This walk-through follows a nanobody (VHH) of 118 residues as it is altered against a transglycosylase SLT domain-containing protein from Burkholderiales. Both chains are numbered sequentially from their first residue, so the nanobody's numbers do not follow a standard antibody scheme.

Target sequence: MTRRARSVFRAGALGAMLLLATVTSRAMCFEAAGQRYGVSPLLLRAVARQESNLNPRASHRNADGSTDIGLMQINSSWVPTLARYGVHAHDLWDPCANAMVGAWILASNFRRMGDTAMALGAYNAQDPQKRLAYARQVLRHYARLKAEEEIALGAAAPSLNPTPTPARRR

Starting nanobody sequence: EVQLVESGGGLVQAGGSLRLSCAASGSISSFVEMRWYRQAPGKQRELVASILILDDTDYVDSVKGRFTISRDNAENTLYLQMNSLKPEDTAVYYCWDVPSFLSDESYWGQGTQVTVSS

Predicted structure:
């Protein structure tokens, strides 16, 4: 976890004007988290939509006594590991810190299991069938969010009917 | 490097059928999403159909029941089966993809012309 998570605690007492700035930076944290850990920022938003409906105050108590915390529903069993990197349980209520941790977990799954739907599903489940069901749910959010983004760009941008450039990846 | 090349367009009479192909230069089995778009003269490009990595599909209302998106991972090819074609389906059709969960980058083909005569 970055030193920015610790800095949020120093800044968190400064008042309503700074709170508004931190709230508006949530979407930017998906971009930053995705860049830092090498995962799609839109996918991170889709996972957050599935996990909490983008609610950084979400909380869920599990049968084993653990708690899923915040925007990406980080399980409290991660807290001892996160503490080694300076990220504590109370940090997980901050949407930016939470997204960074969620991106780190998801990136680790892709590294271990490949760039696959099964690796996406491992964020939520161990059972292969449950992994695929979860991945399908996240992918529905992903598709909806991308469609919304394209509509907003068409409405806001000056007719960026992109002349198709031949598709080339580096 | 992944390239997308569309084919199968042409001139067809109203009520006829065409099958478009989009050949990828690499494996499509891990592509997060692939789409067909179209652009008629003087109009904005519009989404026609989409397919996700787990094969969930979606269609714009004007083509539901007439068009079918599918893919063949062994041939690295995306298809659009177009039946009951209408003059208003006349457009350049484009293939598009997002090849990875690791970024939001997307890529376009060069397009293939479909012309439906009445």
């Amino acid at each position: 976890m970055t030193r920015r998570a610790r800095s949020v605690f120093r800044a968190g007492a400064l008042g309503a004007m700074l709170l508004l700035a931190t709230v508006t930076s949530r979407a930017m944290c998906f971009e930053a988290a995705g860049q830092r850990y090498g995962v799609s920022p839109l996918l991170l938003r889709a996972v957050a939509r599935q996990e909490s409906n983008l609610n950084p105050r979400a909380s869920h108590r599990n049968a084993d006594g653990s708690t899923d915390i915040g925007l990406m529903q980080i399980n409290s069993s991660w807290v001892p590991t996160l503490a080694r990197y300076g990220v504590h349980a109370h940090d997980l209520w901050d949407p930016c810190a939470n997204a960074m941790v969620g991106a780190w977990i998801l990136a680790s799954n892709f590294r271990r299991m490949g760039d696959t739907a099964m690796a996406l599903g491992a964020y939520n489940a161990q059972d292969p069938q449950k992994r695929l069901a979860y991945a399908r749910q996240v992918l529905r959010h992903y598709a909806r969010l991308k469609a919304e983004e394209e509509i907003a760009l068409g409405a806001a941008a000056p007719s960026l009917n992109p002349t198709p450039t031949p598709a080339r990846r580096r | 490097e992944v390239q997308l090349v569309e084919s199968g367009g042409g001139l067809v009479q109203a009520g006829g059928s065409l099958r478009l192909s989009c050949a990828a230069s690499g494996s499509i089995s891990s592509f997060v999403e692939m789409r067909w778009y179209r652009q008629a003269p003087g109009k904005q490009r519009e989404l026609v159909a989409s397919i996700l990595i787990l094969d969930d599909t979606d269609y714009v209302d004007s083509v539901k029941g007439r068009f079918t998106i599918s893919r063949d991972n062994a041939e690295n090819t995306l298809y659009l089966q177009m039946n009951s074609l209408k003059p208003e389906d006349t457009a350049v059709y484009y293939c598009w993809d997002v090849p990875s969960f690791l970024s939001d980058e997307s890529y376009w083909g060069q397009g293939t012309q479909v012309t439906v005569s009445s």

Enzymes of this family cut the glycan strands of the bacterial cell wall. The site on the target is mostly helical. Its greasy part includes L43, F110, A117, L120, L132, A135, L139 and A143, and charged or polar groups lie around it: R136, R140, Y142, K146 and E150. A loop at G38, V39 and S40 and another at D115 and T116 complete the surface.

In the starting model, the nanobody's CDR3 places F101 among the target's L43, F110, A117, L120 and L139, while D104 bonds to S40 and L42. From CDR2, L52, I53 and L54 cover L139 and its neighbors, and D56 pairs with R136. In CDR1, R35 forms a salt bridge with E150. Structures and outcomes alike are computed here; nothing has been measured in the laboratory. Each round tests one or more replacements on the working design, which changes only when a variant is predicted to bind better.

The first round combines L54W in CDR2 with D104I in CDR3, and the pair is predicted to bind far worse. L54 packs on the target's A117, A135, R136 and L139, and its backbone hydrogen-bonds to R136. D104 uses its side chain to reach S40 and the backbone of L42. The variant's placement is too uncertain to read new contacts from, but isoleucine cannot make D104's polar bonds, and tryptophan may be too large for leucine's place. The two effects cannot be separated, and the starting design remains the working design.

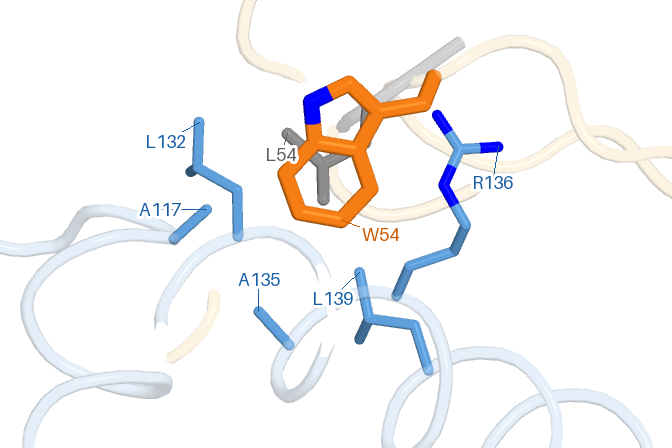
Close-up of L54W, with the old side chain in gray, the new one in orange and the target's A117, L132, A135, R136 and L139 in blue. Throughout, dashed lines are the polar contacts of just the one model drawn; the text goes by what most predictions agree on, which may be fewer bonds.

The next round makes a single CDR3 replacement, S103T, which is predicted to be neutral. S103 only grazes the target's V39 and S40, and T103 still skims S40. Elsewhere, the nanobody's W108 gains packing on P164. Serine and threonine are both small and carry a hydroxyl, which probably explains why so little changes. The working design stays as it was.

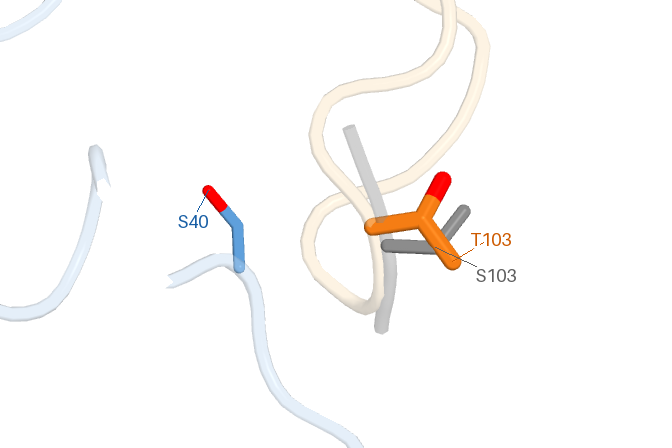
Close-up of S103T, showing the target's S40.

Now S30E in CDR1 is paired with D104Q in CDR3, and the modelled interface deteriorates badly. S30 sits at the edge of the contact, close to the target's D115, while D104 holds S40 and L42. No dependable placement emerges for the double variant. One plausible cost is the new negative charge of E30 near the acidic D115, though D104Q may contribute too. Neither replacement is kept.

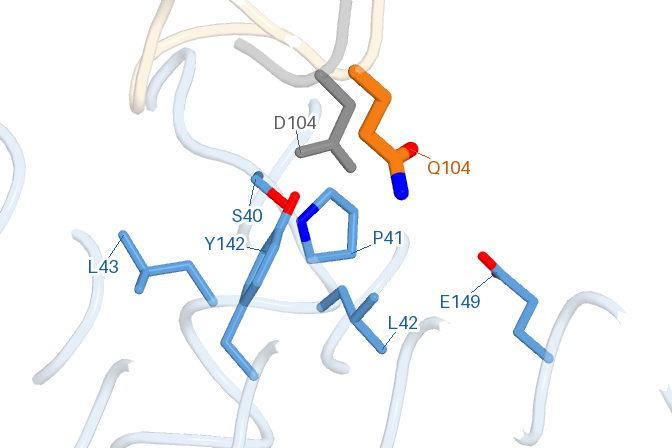
Close-up of D104Q, showing the target's S40, P41, L42, L43, Y142 and E149.

V98R, in CDR3, is predicted to impair binding severely. V98 makes only light contact with the target's Y142 and K146. R98 does more on paper: it packs on Y142 and hydrogen-bonds to it. Yet the nanobody's W96 loses its packing on K146. Bringing a second positive charge close to K146 is a likely penalty, and the new bond does not make up for the loss. V98 stays in the working design.

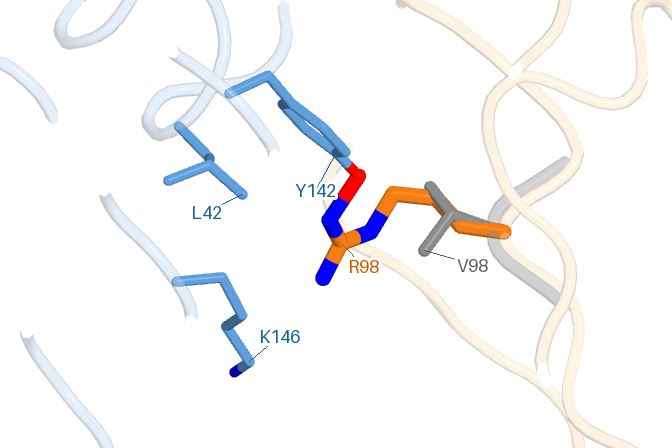
Close-up of V98R, showing the target's L42, Y142 and K146.

S100Y, also in CDR3, comes out behind in the prediction, by a plain margin. S100 hydrogen-bonds to the target's D115; Y100 loses that bond and merely brushes the same residue. The whole pose shifts. L52 gains packing on R140 and L102 on V39, but I53 and L54 lose L139, and F101 loses its backbone pairing with S40. Tyrosine is probably too bulky for serine's place. S100 is retained.

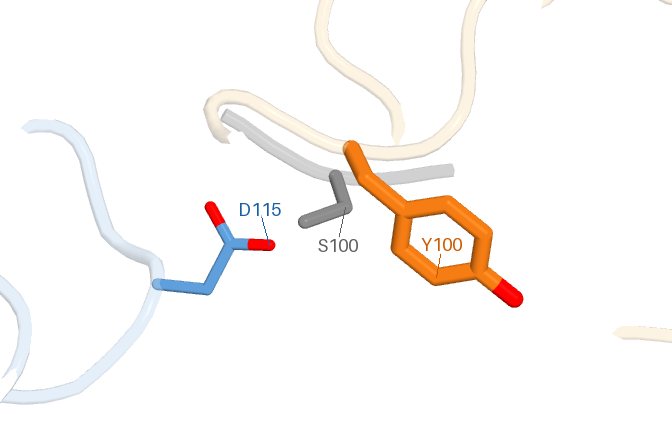
Close-up of S100Y, showing the target's D115.

The next pair is E33Y in CDR1 and D104Q in CDR3, and together they are predicted to improve binding. E33 hardly touches the target's Y142 and K146, whereas Y33 packs on Y142, A143 and K146. Q104 keeps a side-chain bond to the backbone of L42 and packs on P41 and L42, but loses the bond to S40. The broad aromatic ring at 33 may favor this surface, though the pair alone cannot say which replacement helps. Both enter the working design.

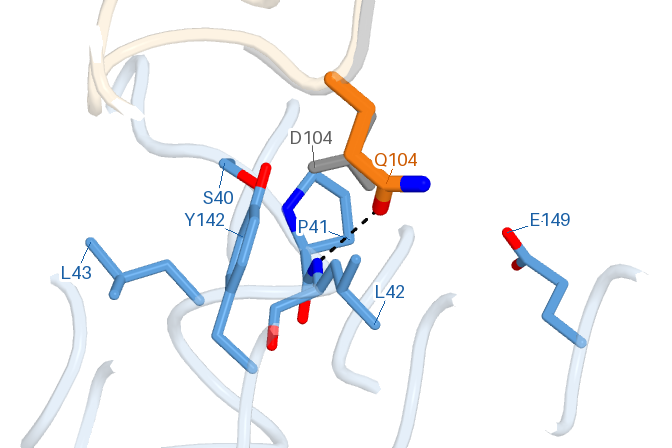
Close-up of D104Q, here made together with E33Y, showing the target's S40, P41, L42, L43, Y142 and E149.

Two CDR3 positions change next, S103L and Y107W, and the variant is predicted to bind far worse. S103 lies lightly against the target's V39 and S40, while Y107 has no steady contact with the target. The new placement cannot be trusted, so the contacts do not explain the drop. L103 is larger and greasier than the serine it replaces, which may be hard to fit beside the loop, but Y107W could also be responsible. Neither is carried forward.

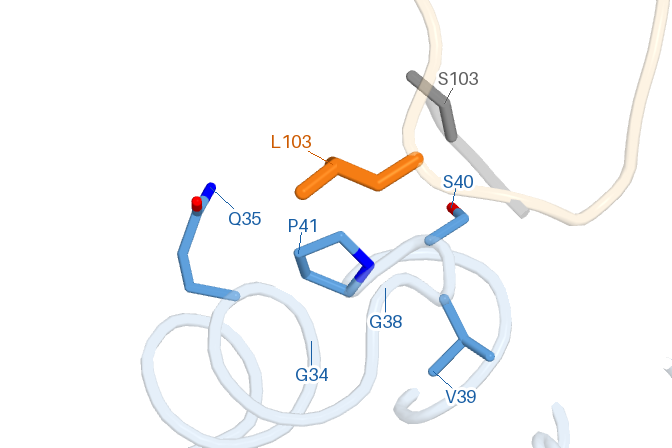
Close-up of S103L, showing the target's G34, Q35, G38, V39, S40 and P41.

Q104D restores the original aspartate in CDR3 while keeping Y33, and the modelled interface improves again. D104 recovers its hydrogen bond to the target's S40 and keeps the one to the backbone of L42, giving up the packing on P41 as the pose shifts. The shorter, charged side chain seems to suit this polar spot better than glutamine. The result also separates the earlier pair: the working design now differs from the start only by E33Y, so the gain over the start rests on that replacement.

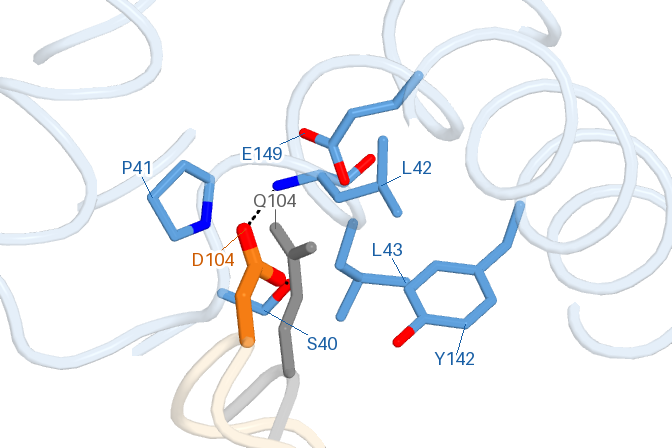
Close-up of Q104D, showing the target's S40, P41, L42, L43, Y142 and E149.

In CDR2, L52E and L54F are made together, and the result is predicted to be strongly deleterious. L52 packs on the target's L139 and A143, but E52 scarcely meets L139. F54 covers the same residues as L54, yet its backbone bond to R136 is gone. Around them, Y33 loses K146, I53 loses L139 and D56 loses its packing on R136, while Y37 gains a bond to E150. Placing a charged glutamate against a greasy patch is a likely part of the cost; the share due to L54F is unknown. Both leucines stay.

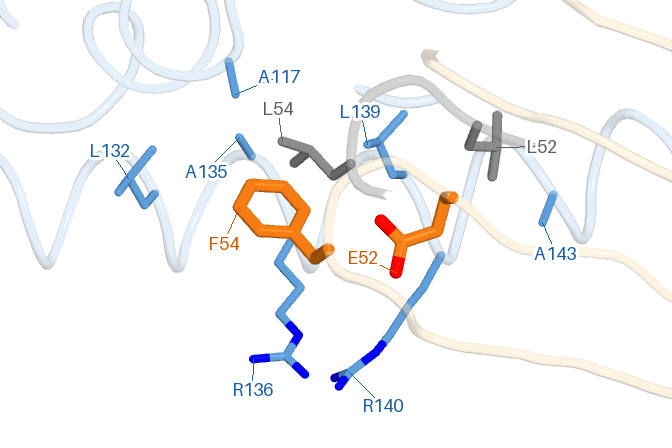
Close-up of L54F and L52E, showing the target's A117, L132, A135, R136, L139, R140 and A143.

Y33F removes only a hydroxyl from the CDR1 tyrosine, and it is predicted to bind far worse. The modelled contacts do not explain this: F33 packs on the target's Y142, A143 and K146 just as Y33 does. The aromatic ring alone is evidently not enough in the prediction, and the hydroxyl, the only group removed, appears to matter in some way the contacts do not reveal. Y33 is kept.

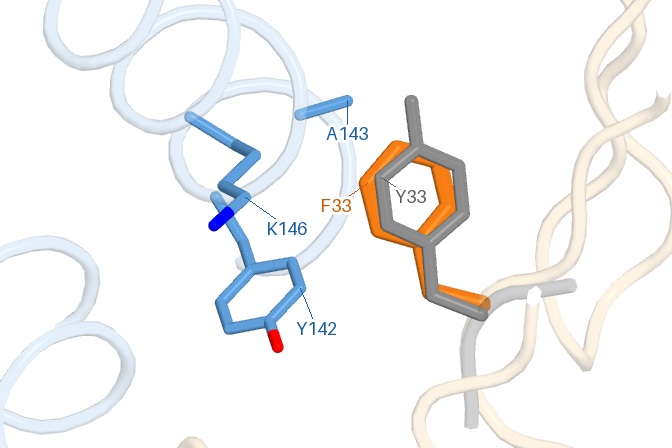
Close-up of Y33F, showing the target's Y142, A143 and K146.

D58S, in CDR2, makes no real difference to predicted binding. Neither D58 nor S58 has a steady contact with the target, so a neutral result is what one would expect from a position outside the interface. The working design is unchanged.

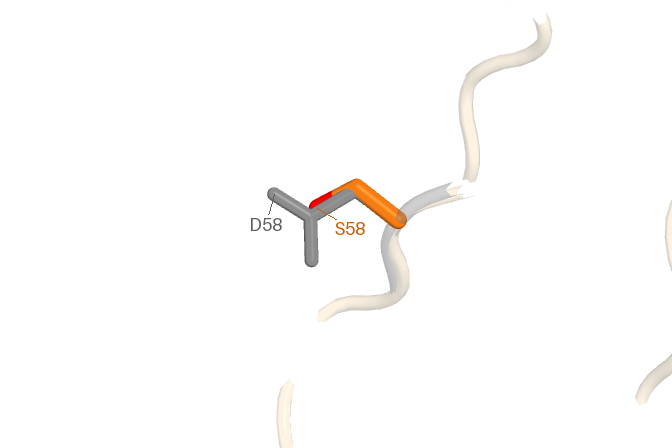
Close-up of D58S, with the old binder laid onto the new pose and no target residue near enough to be drawn.

F101V and D104L alter CDR3 at two points, and the pair falls far behind in the prediction. F101 packs on the target's L43, F110, D115, T116, A117, L120 and L139, and its backbone bonds to S40 and D115. V101 keeps packing only on F110, T116 and L120, and loses the S40 pairing. L104 has no polar side chain to bond to S40 or L42, although its backbone now reaches Y142. The pose shifts, and L54 loses A117. Valine is probably too small to fill phenylalanine's place, but the pair does not divide the blame. F101 and D104 remain.

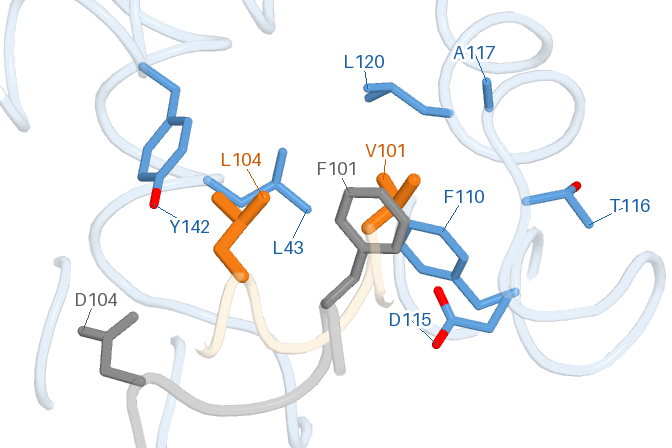
Close-up of F101V and D104L, showing the target's L43, F110, D115, T116, A117, L120 and Y142.

R35Q in CDR1 joins L102I in CDR3, and the modelled interface again deteriorates by a large margin. R35 forms a salt bridge with the target's E150; Q35, which is uncharged, only grazes A143. I102 still packs on F110 and D115 but loses L102's backbone bonds to V39 and S40. The pose moves, costing Y33 its contact with K146 and L54 its contact with A117. Losing the charge pair is a reasonable suspect, with L102I not excluded. Neither is adopted.

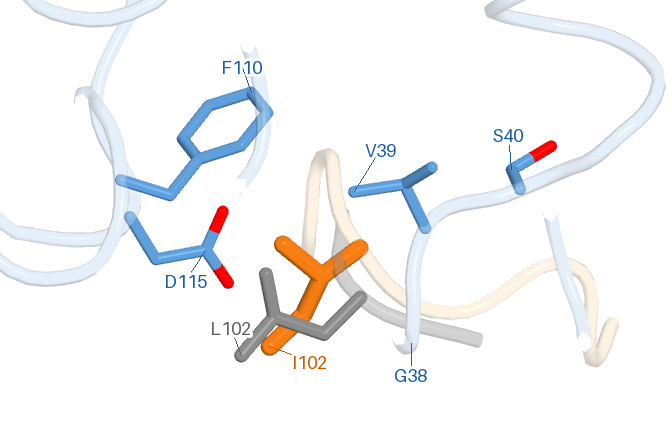
Close-up of L102I, showing the target's G38, V39, S40, F110 and D115.

R35P tests position 35 on its own, and it is predicted to bind worse. P35 has no steady contact with the target, so the salt bridge to E150 disappears. In the shifted pose, the nanobody's R45 forms its own salt bridge with E150 and Y37 packs there, but I53 loses L139, L54 loses A135 and D56 loses its salt bridge with R140. Proline has no charge to offer E150, and the substitute from R45 does not appear to compensate. R35 stays.

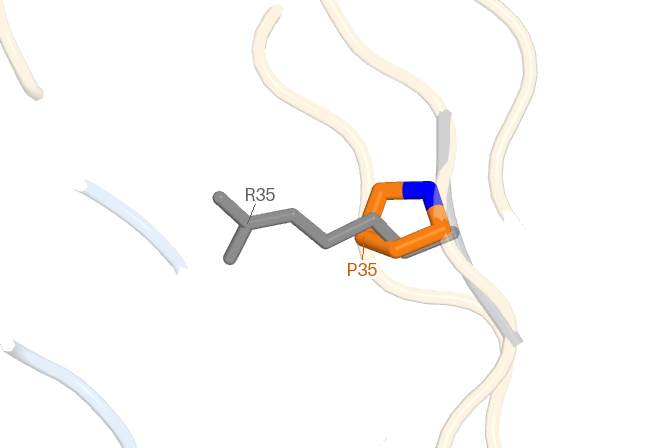
Close-up of R35P, with the old binder laid onto the new pose and no target residue near enough to be drawn.

R35S is then combined with L54F, and the prediction puts the double variant far behind. S35 makes no steady contact, so the salt bridge to the target's E150 is lost once more. F54 retains leucine's packing on A117, L132, A135, R136 and L139, but not the backbone bond to R136. New packing by Q44, L52 and W96 accompanies a shifted pose, while I53 leaves L139. The missing charge at 35 probably contributes; how much L54F adds stays open. The working design is untouched.

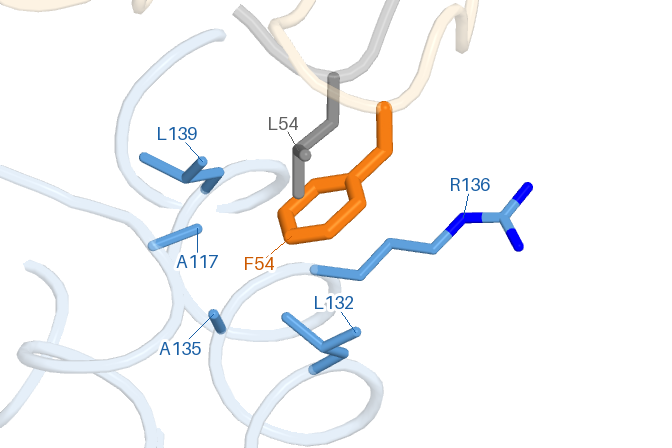
Close-up of L54F, showing the target's A117, L132, A135, R136 and L139.

With F101V and D104V, both CDR3 positions become valine, and binding is predicted to be far weaker. F101 and D104 have the same roles as before, one filling the greasy pocket and the other bonding to S40 and L42. The variant has no reliable placement, so its own contacts cannot be compared. Valine is smaller than phenylalanine and lacks aspartate's charge, so either change could hurt. Both original residues are kept.

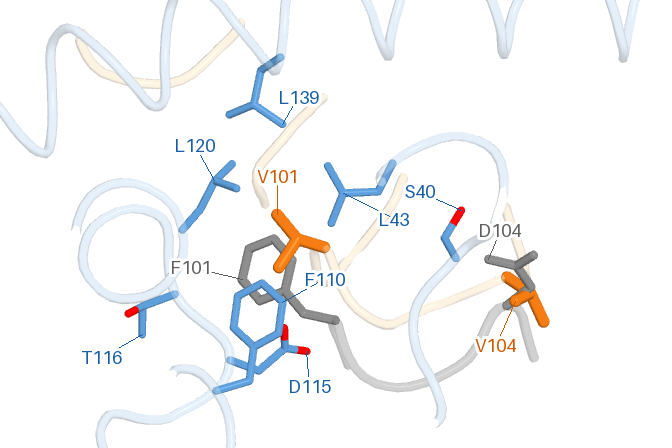
Close-up of F101V and D104V, showing the target's S40, L43, F110, D115, T116, L120 and L139.

L52F in CDR2 and S100D in CDR3 come next, and together they are predicted to be highly deleterious. L52 packs on the target's L139 and A143, and S100 hydrogen-bonds to D115. The model gives no trustworthy position for the pair. An aspartate at 100 would bring a negative charge to the acidic D115, a likely source of repulsion, though L52F may also do harm. Neither is carried forward.

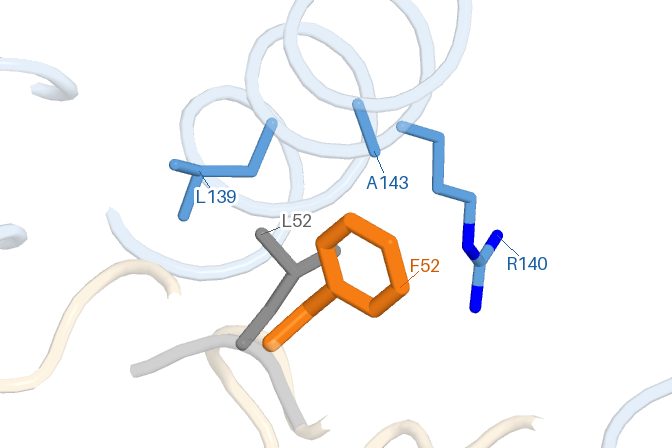
Close-up of L52F, with the variant laid onto the earlier design's pose, showing the target's L139, R140 and A143.

R35T returns to CDR1 with a single replacement, and it comes out plainly behind in the prediction. T35 has no steady contact with the target, so the salt bridge to E150 goes. The shifted pose does gain contacts: Y33 hydrogen-bonds to the backbone of A143, W96 packs on E150 and the backbone of D104 bonds to K146. These do not offset the change, which again points to the value of a positive charge facing E150. R35 is kept.

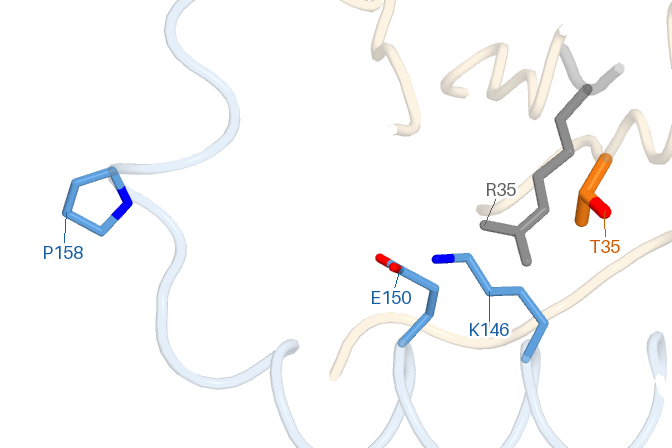
Close-up of R35T, showing the target's K146, E150 and P158.

The best design overall is therefore the one with Y33 and D104, a single replacement, E33Y, away from the start. It is predicted to bind far better than the starting design.

Final nanobody sequence: EVQLVESGGGLVQAGGSLRLSCAASGSISSFVYMRWYRQAPGKQRELVASILILDDTDYVDSVKGRFTISRDNAENTLYLQMNSLKPEDTAVYYCWDVPSFLSDESYWGQGTQVTVSS

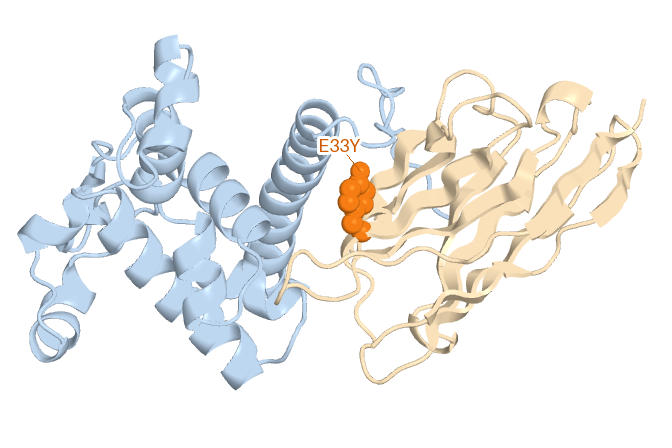
The whole final complex, with the target in pale blue, the binder in pale orange and the side chains that differ from the start as orange spheres.

What the predictions favor on this target is a greasy center framed by well-placed polar groups. At 33, they favor tyrosine beside the target's Y142, A143 and K146: glutamate is inferior, and phenylalanine falls far short despite matching contacts. At 35, they favor arginine opposite E150; proline and threonine each do worse alone, and glutamine and serine fail in pairs. At 104, aspartate suits S40 and L42 better than glutamine does, while greasy side chains appear only in losing pairs.

The center seems to want F101 in its pocket and leucines at 52 and 54 against the helices. Valine at 101, glutamate or phenylalanine at 52, and tryptophan or phenylalanine at 54 all accompany large predicted losses, but always with a second replacement, so these lessons are less certain. L102 carries the same doubt. Near D115, a small serine at 100 is favored over tyrosine, and extra negative charge at 30 or 100 looks risky, though it was tried only in pairs. Arginine at 98, close to K146, is best avoided. Position 103 accepts threonine and position 58 accepts serine, so changes there offer little predicted gain.